Mutating a nanobody against SctB

The target is the bacterial type III secretion component protein SctB: MQTLLNHLASRLGQKPFVSDRQGHYHLHIDNYNLFFRQQGTELVLSSPLSWRHNPKDPSGAELLKTLLQQVTRWGRHAPHALTLDESENLILEARLNLDSLDVQILEQMLTLHVDLLEQVMALLSETQSAPQWKQAIWQP

The starting nanobody, numbered sequentially along its chain, is: QLQLVESGGGLVQAGGSLRLSCTASGSARKMGWFRQGPGKEREFVAVIYIGTGTTYYVDSVKGRFTISRDNAKNTLYLQMNSLKSEDTAVYYCAARGLFKDGSDYWGKGTRVTVSS

Modelled complex:
Amino acid sequence: MQTLLNHLASRLGQKPFVSDRQGHYHLHIDNYNLFFRQQGTELVLSSPLSWRHNPKDPSGAELLKTLLQQVTRWGRHAPHALTLDESENLILEARLNLDSLDVQILEQMLTLHVDLLEQVMALLSETQSAPQWKQAIWQP
Amino acid sequence: QLQLVESGGGLVQAGGSLRLSCTASGSARKMGWFRQGPGKEREFVAVIYIGTGTTYYVDSVKGRFTISRDNAKNTLYLQMNSLKSEDTAVYYCAARGLFKDGSDYWGKGTRVTVSS
């Protein structure tokens, strides 16, 4: 994994990745945080979302239904999944087999990961009753 | 630096069609079109996400405009049908990179004039 991440850091034009106390590596793209960890023969790419499931809010159930429908569409084309952690925080996660992973494939998966994050965050914004002042998909 | 070159603008009568093209010199995570009408601010028109192929449009062009991309040629298209006078604007190609700090890159624009 370290050799792969060194190639990625070089292509991004940044310093080599340094792991945190949990052995996780951090990457920031635009406004999104991405984390890498090794789990057996897999590289796990994950991003916690700023959304926590509240079982007392029935609008959350409709949002989860919409997101699960979207995950079904992704499952044909991407290894990404949405999960809830033990504290019910939403996480976007992909598991990539290190044996078949090179830097070009990793870049493609990162592009896809950020794209999916942006789409999920847009859906979360629409249903949160938050201020809508930044809902333009692309502001220059 | 990512460079974007638009083409395909021109004069067209209302109800007509135009196809804009934009050739990019490098990779992006999303590409799109913006436009600036006379005396107006630049506004979003359409985007295509390179990863999923997902597209979005401003409501005023839905059903009339189609964004597409030729990945092999790194070329972005905007097919504009059923043009209206309010579509008169300078159209800008835009791209957001994945690498090199996620900066936005802009073309110089191509003028579209819709006459009644």

None of these binders has been made or tested, so every structure and binding effect is a prediction.

The first mutant is Tyr49Met, in the nanobody's second binding loop, CDR2. Tyr49 rests against target Asp115 and Glu118, both on a helix, and hydrogen-bonds to the latter. The mutant is predicted to associate about as readily as the parent sequence, the best design so far, which stays in place. Methionine keeps the Asp115 contact but has no hydroxyl for Glu118, suggesting that this bond is dispensable here.

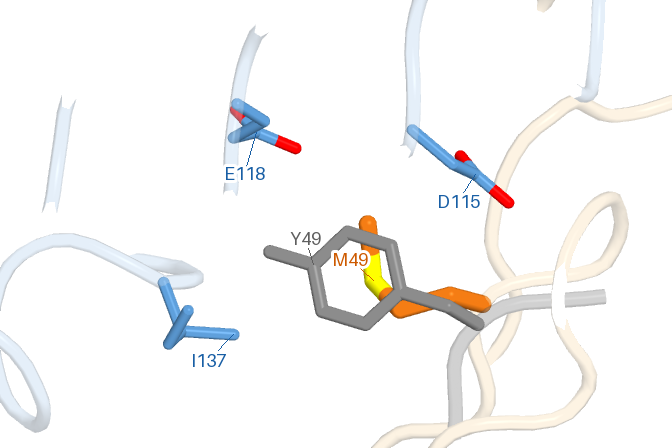
Tyr49Met, with the old side chain gray, the new one orange, and target Asp115, Glu118 and Ile137 blue. The close-ups each come from a single predicted structure, whose polar contacts are dashed; the text goes by what most predictions agree on, which may be fewer bonds.

Gly102Asn adds a side chain in CDR3, where glycine only grazes target Asp30. Per the model, it probably leaves recognition intact, and it is not adopted. Asparagine also just brushes Asp30, so this position seems peripheral.

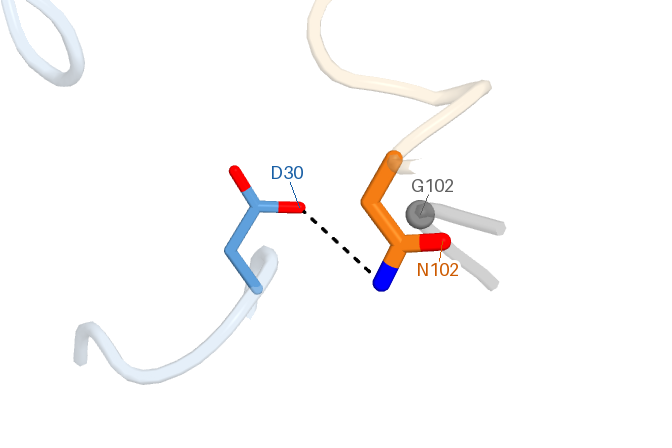
Gly102Asn beside target Asp30.

Phe99Lys replaces a CDR3 ring that lies against target Leu12 and Glu107. By the model's reckoning, this is a stronger binder, and it becomes the parent sequence. Lysine hardly touches Leu12, but neighboring binder Leu98 gains contact with target Leu110. A positive charge may also suit the acidic surroundings of Glu107, although no salt bridge appears.

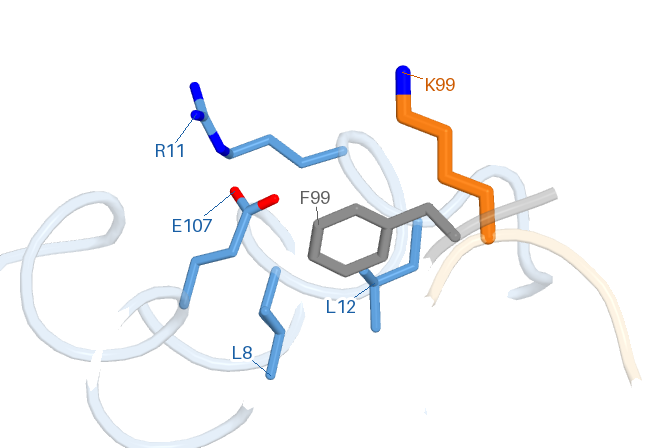
Phe99Lys with target Leu8, Arg11, Leu12 and Glu107.

Ala94Met enlarges a residue at the base of CDR3 that sits against target Trp138. Predicted affinity falls, so alanine stays. Methionine still touches Trp138, but binder Arg96 loses its contact with that ring and binder Asp104 its hydrogen bond. The extra bulk probably crowds the tryptophan's pocket.

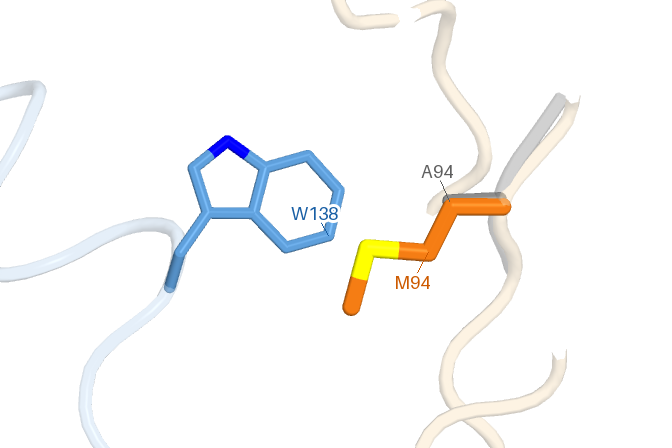
Ala94Met beside target Trp138.

Ser27His, Arg29His and Lys30Met change CDR1 together. Ser27 skims target Glu107, while Arg29 touches target Val114 and forms salt bridges with Asp30, Asp115 and Glu118. Lys30 pairs with target Glu118, bonds to the Ile137 backbone and contacts Trp138. The mutant is expected to associate far less readily and is discarded. His27 and His29 hydrogen-bond to target Thr111 and Asp30 respectively, and Met30 meets target Trp133 and Trp138, but the salt bridges vanish. Losing positive charge against an acidic patch is the likely cause, though no single mutation can be blamed.

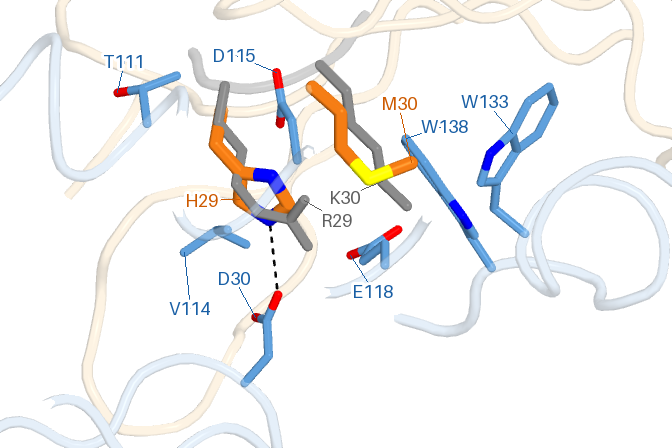
Arg29His and Lys30Met with target residues including Asp30, Asp115, Glu118 and Trp138.

Ile50Thr, Asp101Glu and Asp104Glu span CDR2 and CDR3. Ile50 and Asp101 lightly touch target Asp115 and Asp30 respectively, whereas Asp104 lies against target Trp138 and hydrogen-bonds to it. The model suggests that the combination impairs recognition, and it is dropped. Thr50 and Glu101 make little or no contact, Glu104 lacks the hydrogen bond, and binder Phe34 and Trp106 lose target Pro140. The longer acid at 104 may fit poorly, but its effect is not isolated.

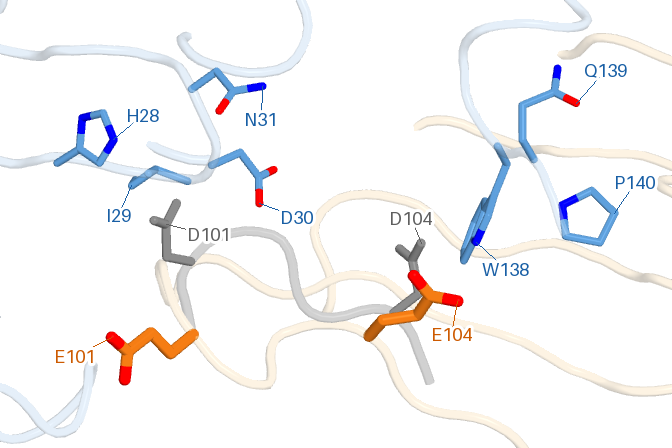
Asp104Glu and Asp101Glu with target residues including Asp30, Trp138 and Pro140.

Tyr56Lys, at the edge of CDR2, removes a ring that touches target Ile137 and hydrogen-bonds to Gln119. The mutant is computed to be about as good a binder as the parent sequence, which is retained. Lysine finds no stable partner, but binder Phe34 and Phe44 gain contacts along target Ile137 to Gln139, perhaps compensating.

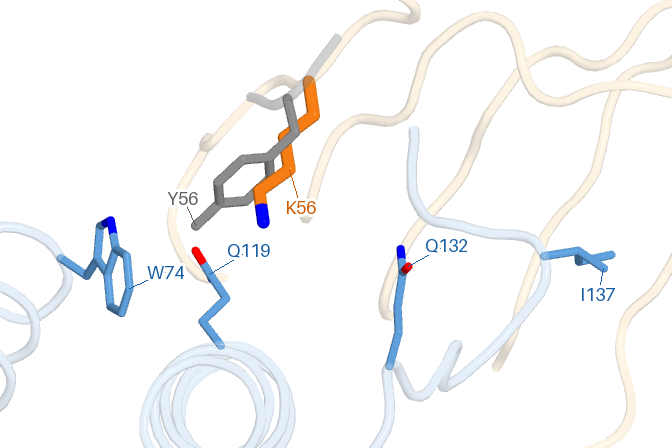
Tyr56Lys with target Trp74, Gln119, Gln132 and Ile137.

Arg29Lys exchanges one positive residue for another where the binder bridges target Asp30, Asp115 and Glu118. Predicted affinity drops sharply, and arginine stays. The model cannot place this mutant reliably, so its contacts are unknown. Charge alone appears insufficient: arginine's broad guanidinium group can probably engage several acids in a way that lysine's single amine cannot.

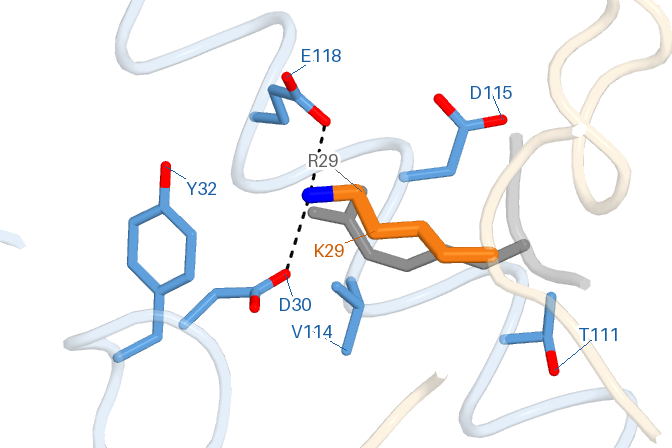
Arg29Lys with target residues including Asp30, Val114, Asp115 and Glu118.

Asp104Tyr puts an aromatic ring where the binder hydrogen-bonds to target Trp138. The mutant is modelled as associating less readily and is set aside. The nanobody shifts, tyrosine scarcely reaches Trp138, and binder Arg96 loses that residue too. As at position 94, bulk seems to disturb the pocket.

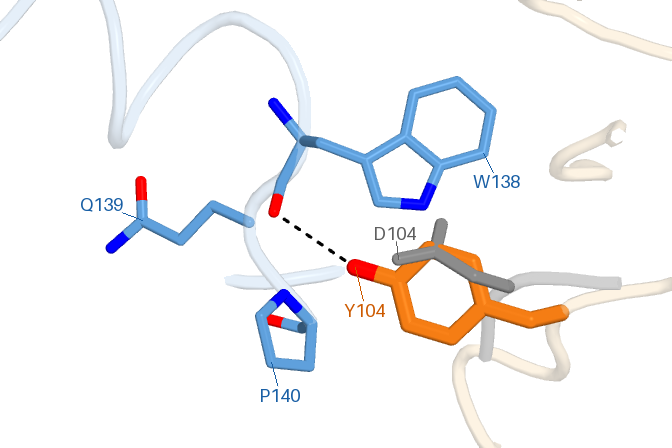
Asp104Tyr with target Trp138, Gln139 and Pro140.

Ala95Glu introduces an acid at the start of CDR3, where alanine has only glancing contact with target Trp138. Per the model, recognition is probably unchanged, and the parent sequence stands. Glutamate's contact is equally slight, so this side chain may point away from the pocket.

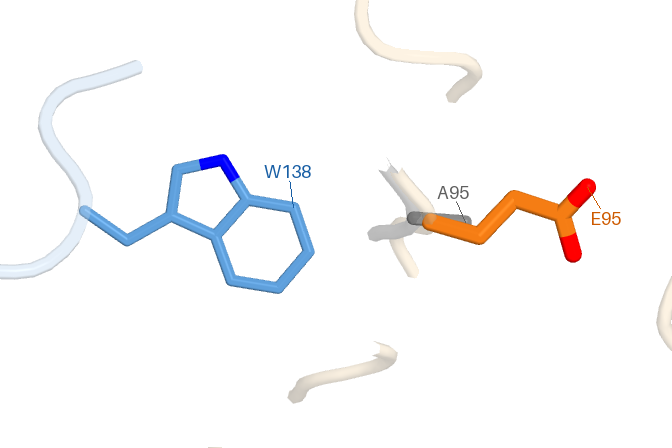
Ala95Glu beside target Trp138.

Gly51Gln alters a CDR2 residue whose backbone hydrogen-bonds to target Asp115. The model rates the mutant a stronger binder, and the mutation is carried forward. Glutamine bonds to the backbone of target Gln108 and lies across Thr111 and Leu112, while binder Phe44 gains target Ile137 and Trp138. This wider coverage plausibly outweighs the hydrogen bonds that binder Thr52 and Thr54 lose to target Gln119.

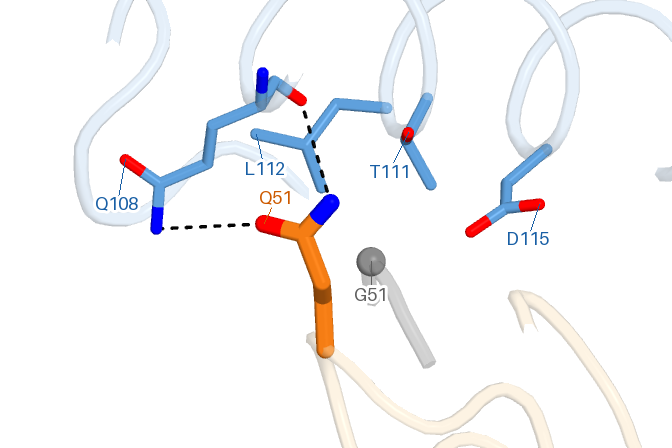
Gly51Gln with target Gln108, Thr111, Leu112 and Asp115.

Lys100Pro, Asp101Gly and Asp104Asn all fall in CDR3. Lys100 grazes target Gln14, His28 and Asp30, binder Asp101 has no consistent partner, and Asp104 bonds to target Trp138. Predicted affinity rises, and all three enter the parent sequence. Pro100 settles against target Leu12, Gly101 stays free, and Asn104 preserves the Trp138 bond. Better packing and less negative charge near an acidic target could both help, but the contributions cannot be separated.

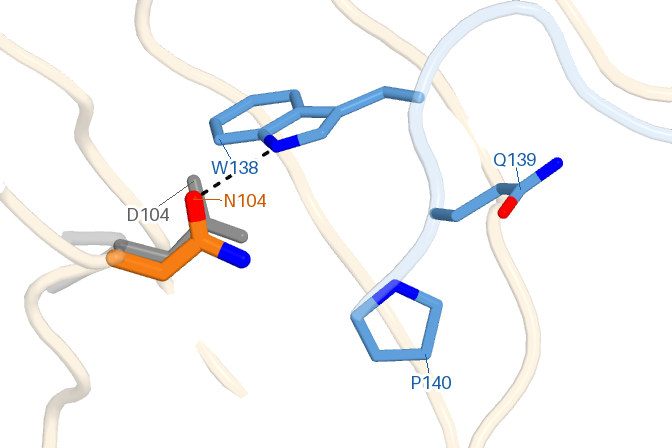
Asp104Asn with target Trp138, Gln139 and Pro140.

Tyr56His puts a smaller ring where tyrosine contacts target Gln119 and Ile137. The mutant is predicted to associate more readily and becomes the parent sequence. Histidine keeps both contacts, including the Gln119 hydrogen bond, and adds target Trp74, which binder Thr54 now also reaches. A compact polar ring apparently fits this site better than tyrosine, while holding contacts that lysine gives up.

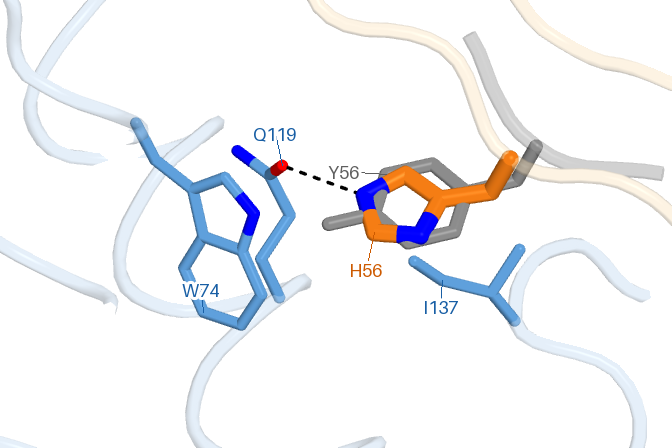
Tyr56His with target Trp74, Gln119 and Ile137.

Pro100Asp replaces the proline resting on target Leu12. Per the model, this probably impairs recognition, so proline remains. The packing gives way to a hydrogen bond between the two backbones. Lost nonpolar contact, a looser loop or added negative charge could each explain the result.

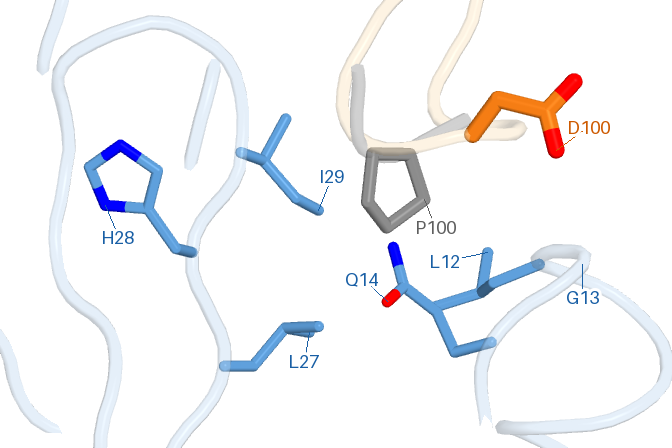
Pro100Asp with target residues including Leu12, Gln14 and Ile29.

Tyr49Gln removes a ring that now touches target Asp115, Gln119 and Ile137 and hydrogen-bonds to Glu118. By the model's reckoning, the mutant is a weaker binder, and tyrosine is kept. Glutamine bonds to Glu118, Gln119 and the Asp115 backbone but misses Ile137, and binder Thr54 loses target Trp74. Added hydrogen bonds seemingly fail to repay lost packing, which fits the earlier tolerance of nonpolar methionine, albeit in a different parent sequence.

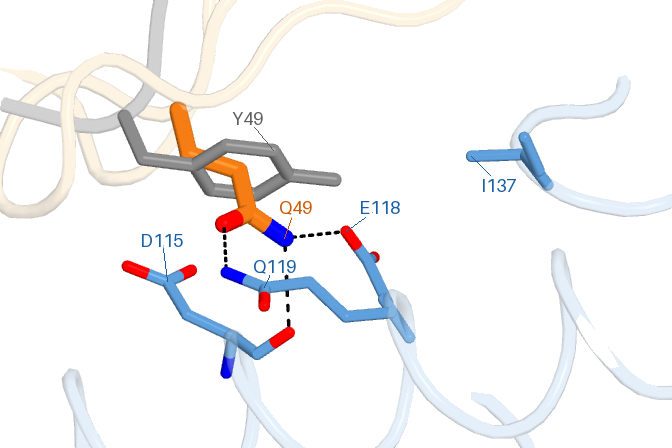
Tyr49Gln with target Asp115, Glu118, Gln119 and Ile137.

The best design carries Gly51Gln, Tyr56His, Phe99Lys, Lys100Pro, Asp101Gly and Asp104Asn. It has a confidently modelled interface and is predicted to bind far better than the starting nanobody.

Its sequence is: QLQLVESGGGLVQAGGSLRLSCTASGSARKMGWFRQGPGKEREFVAVIYIQTGTTHYVDSVKGRFTISRDNAKNTLYLQMNSLKSEDTAVYYCAARGLKPGGSNYWGKGTRVTVSS

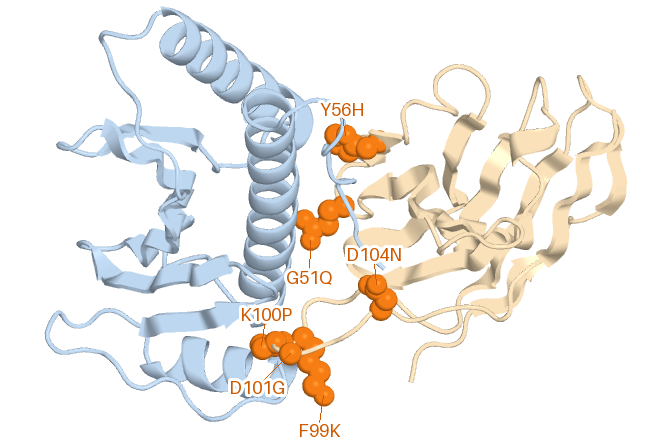
The final complex, with the target pale blue, the binder pale orange and the mutated side chains as orange spheres.

Against SctB, the predictions favor a binder that meets the acidic patch of target Asp30, Asp115 and Glu118 with positive side chains: specifically arginine at 29, supported by Lys30 and Arg96. They also favor an uncrowded pocket for target Trp138, lined by binder Phe34, Phe44 and Val47, with a small residue at 94 and a short hydrogen-bonding one at 104.

Along the target helix, the preferred binder has tyrosine at 49, glutamine at 51 and histidine at 56, while its nonpolar Leu98 and Pro100 cover the area around target Leu12, with lysine preferred to phenylalanine at 99. The changes to avoid, according to the predictions, are replacing Arg29 even with lysine, adding bulk at 94 or 104, and trading packing at 49 or 100 for polar contacts.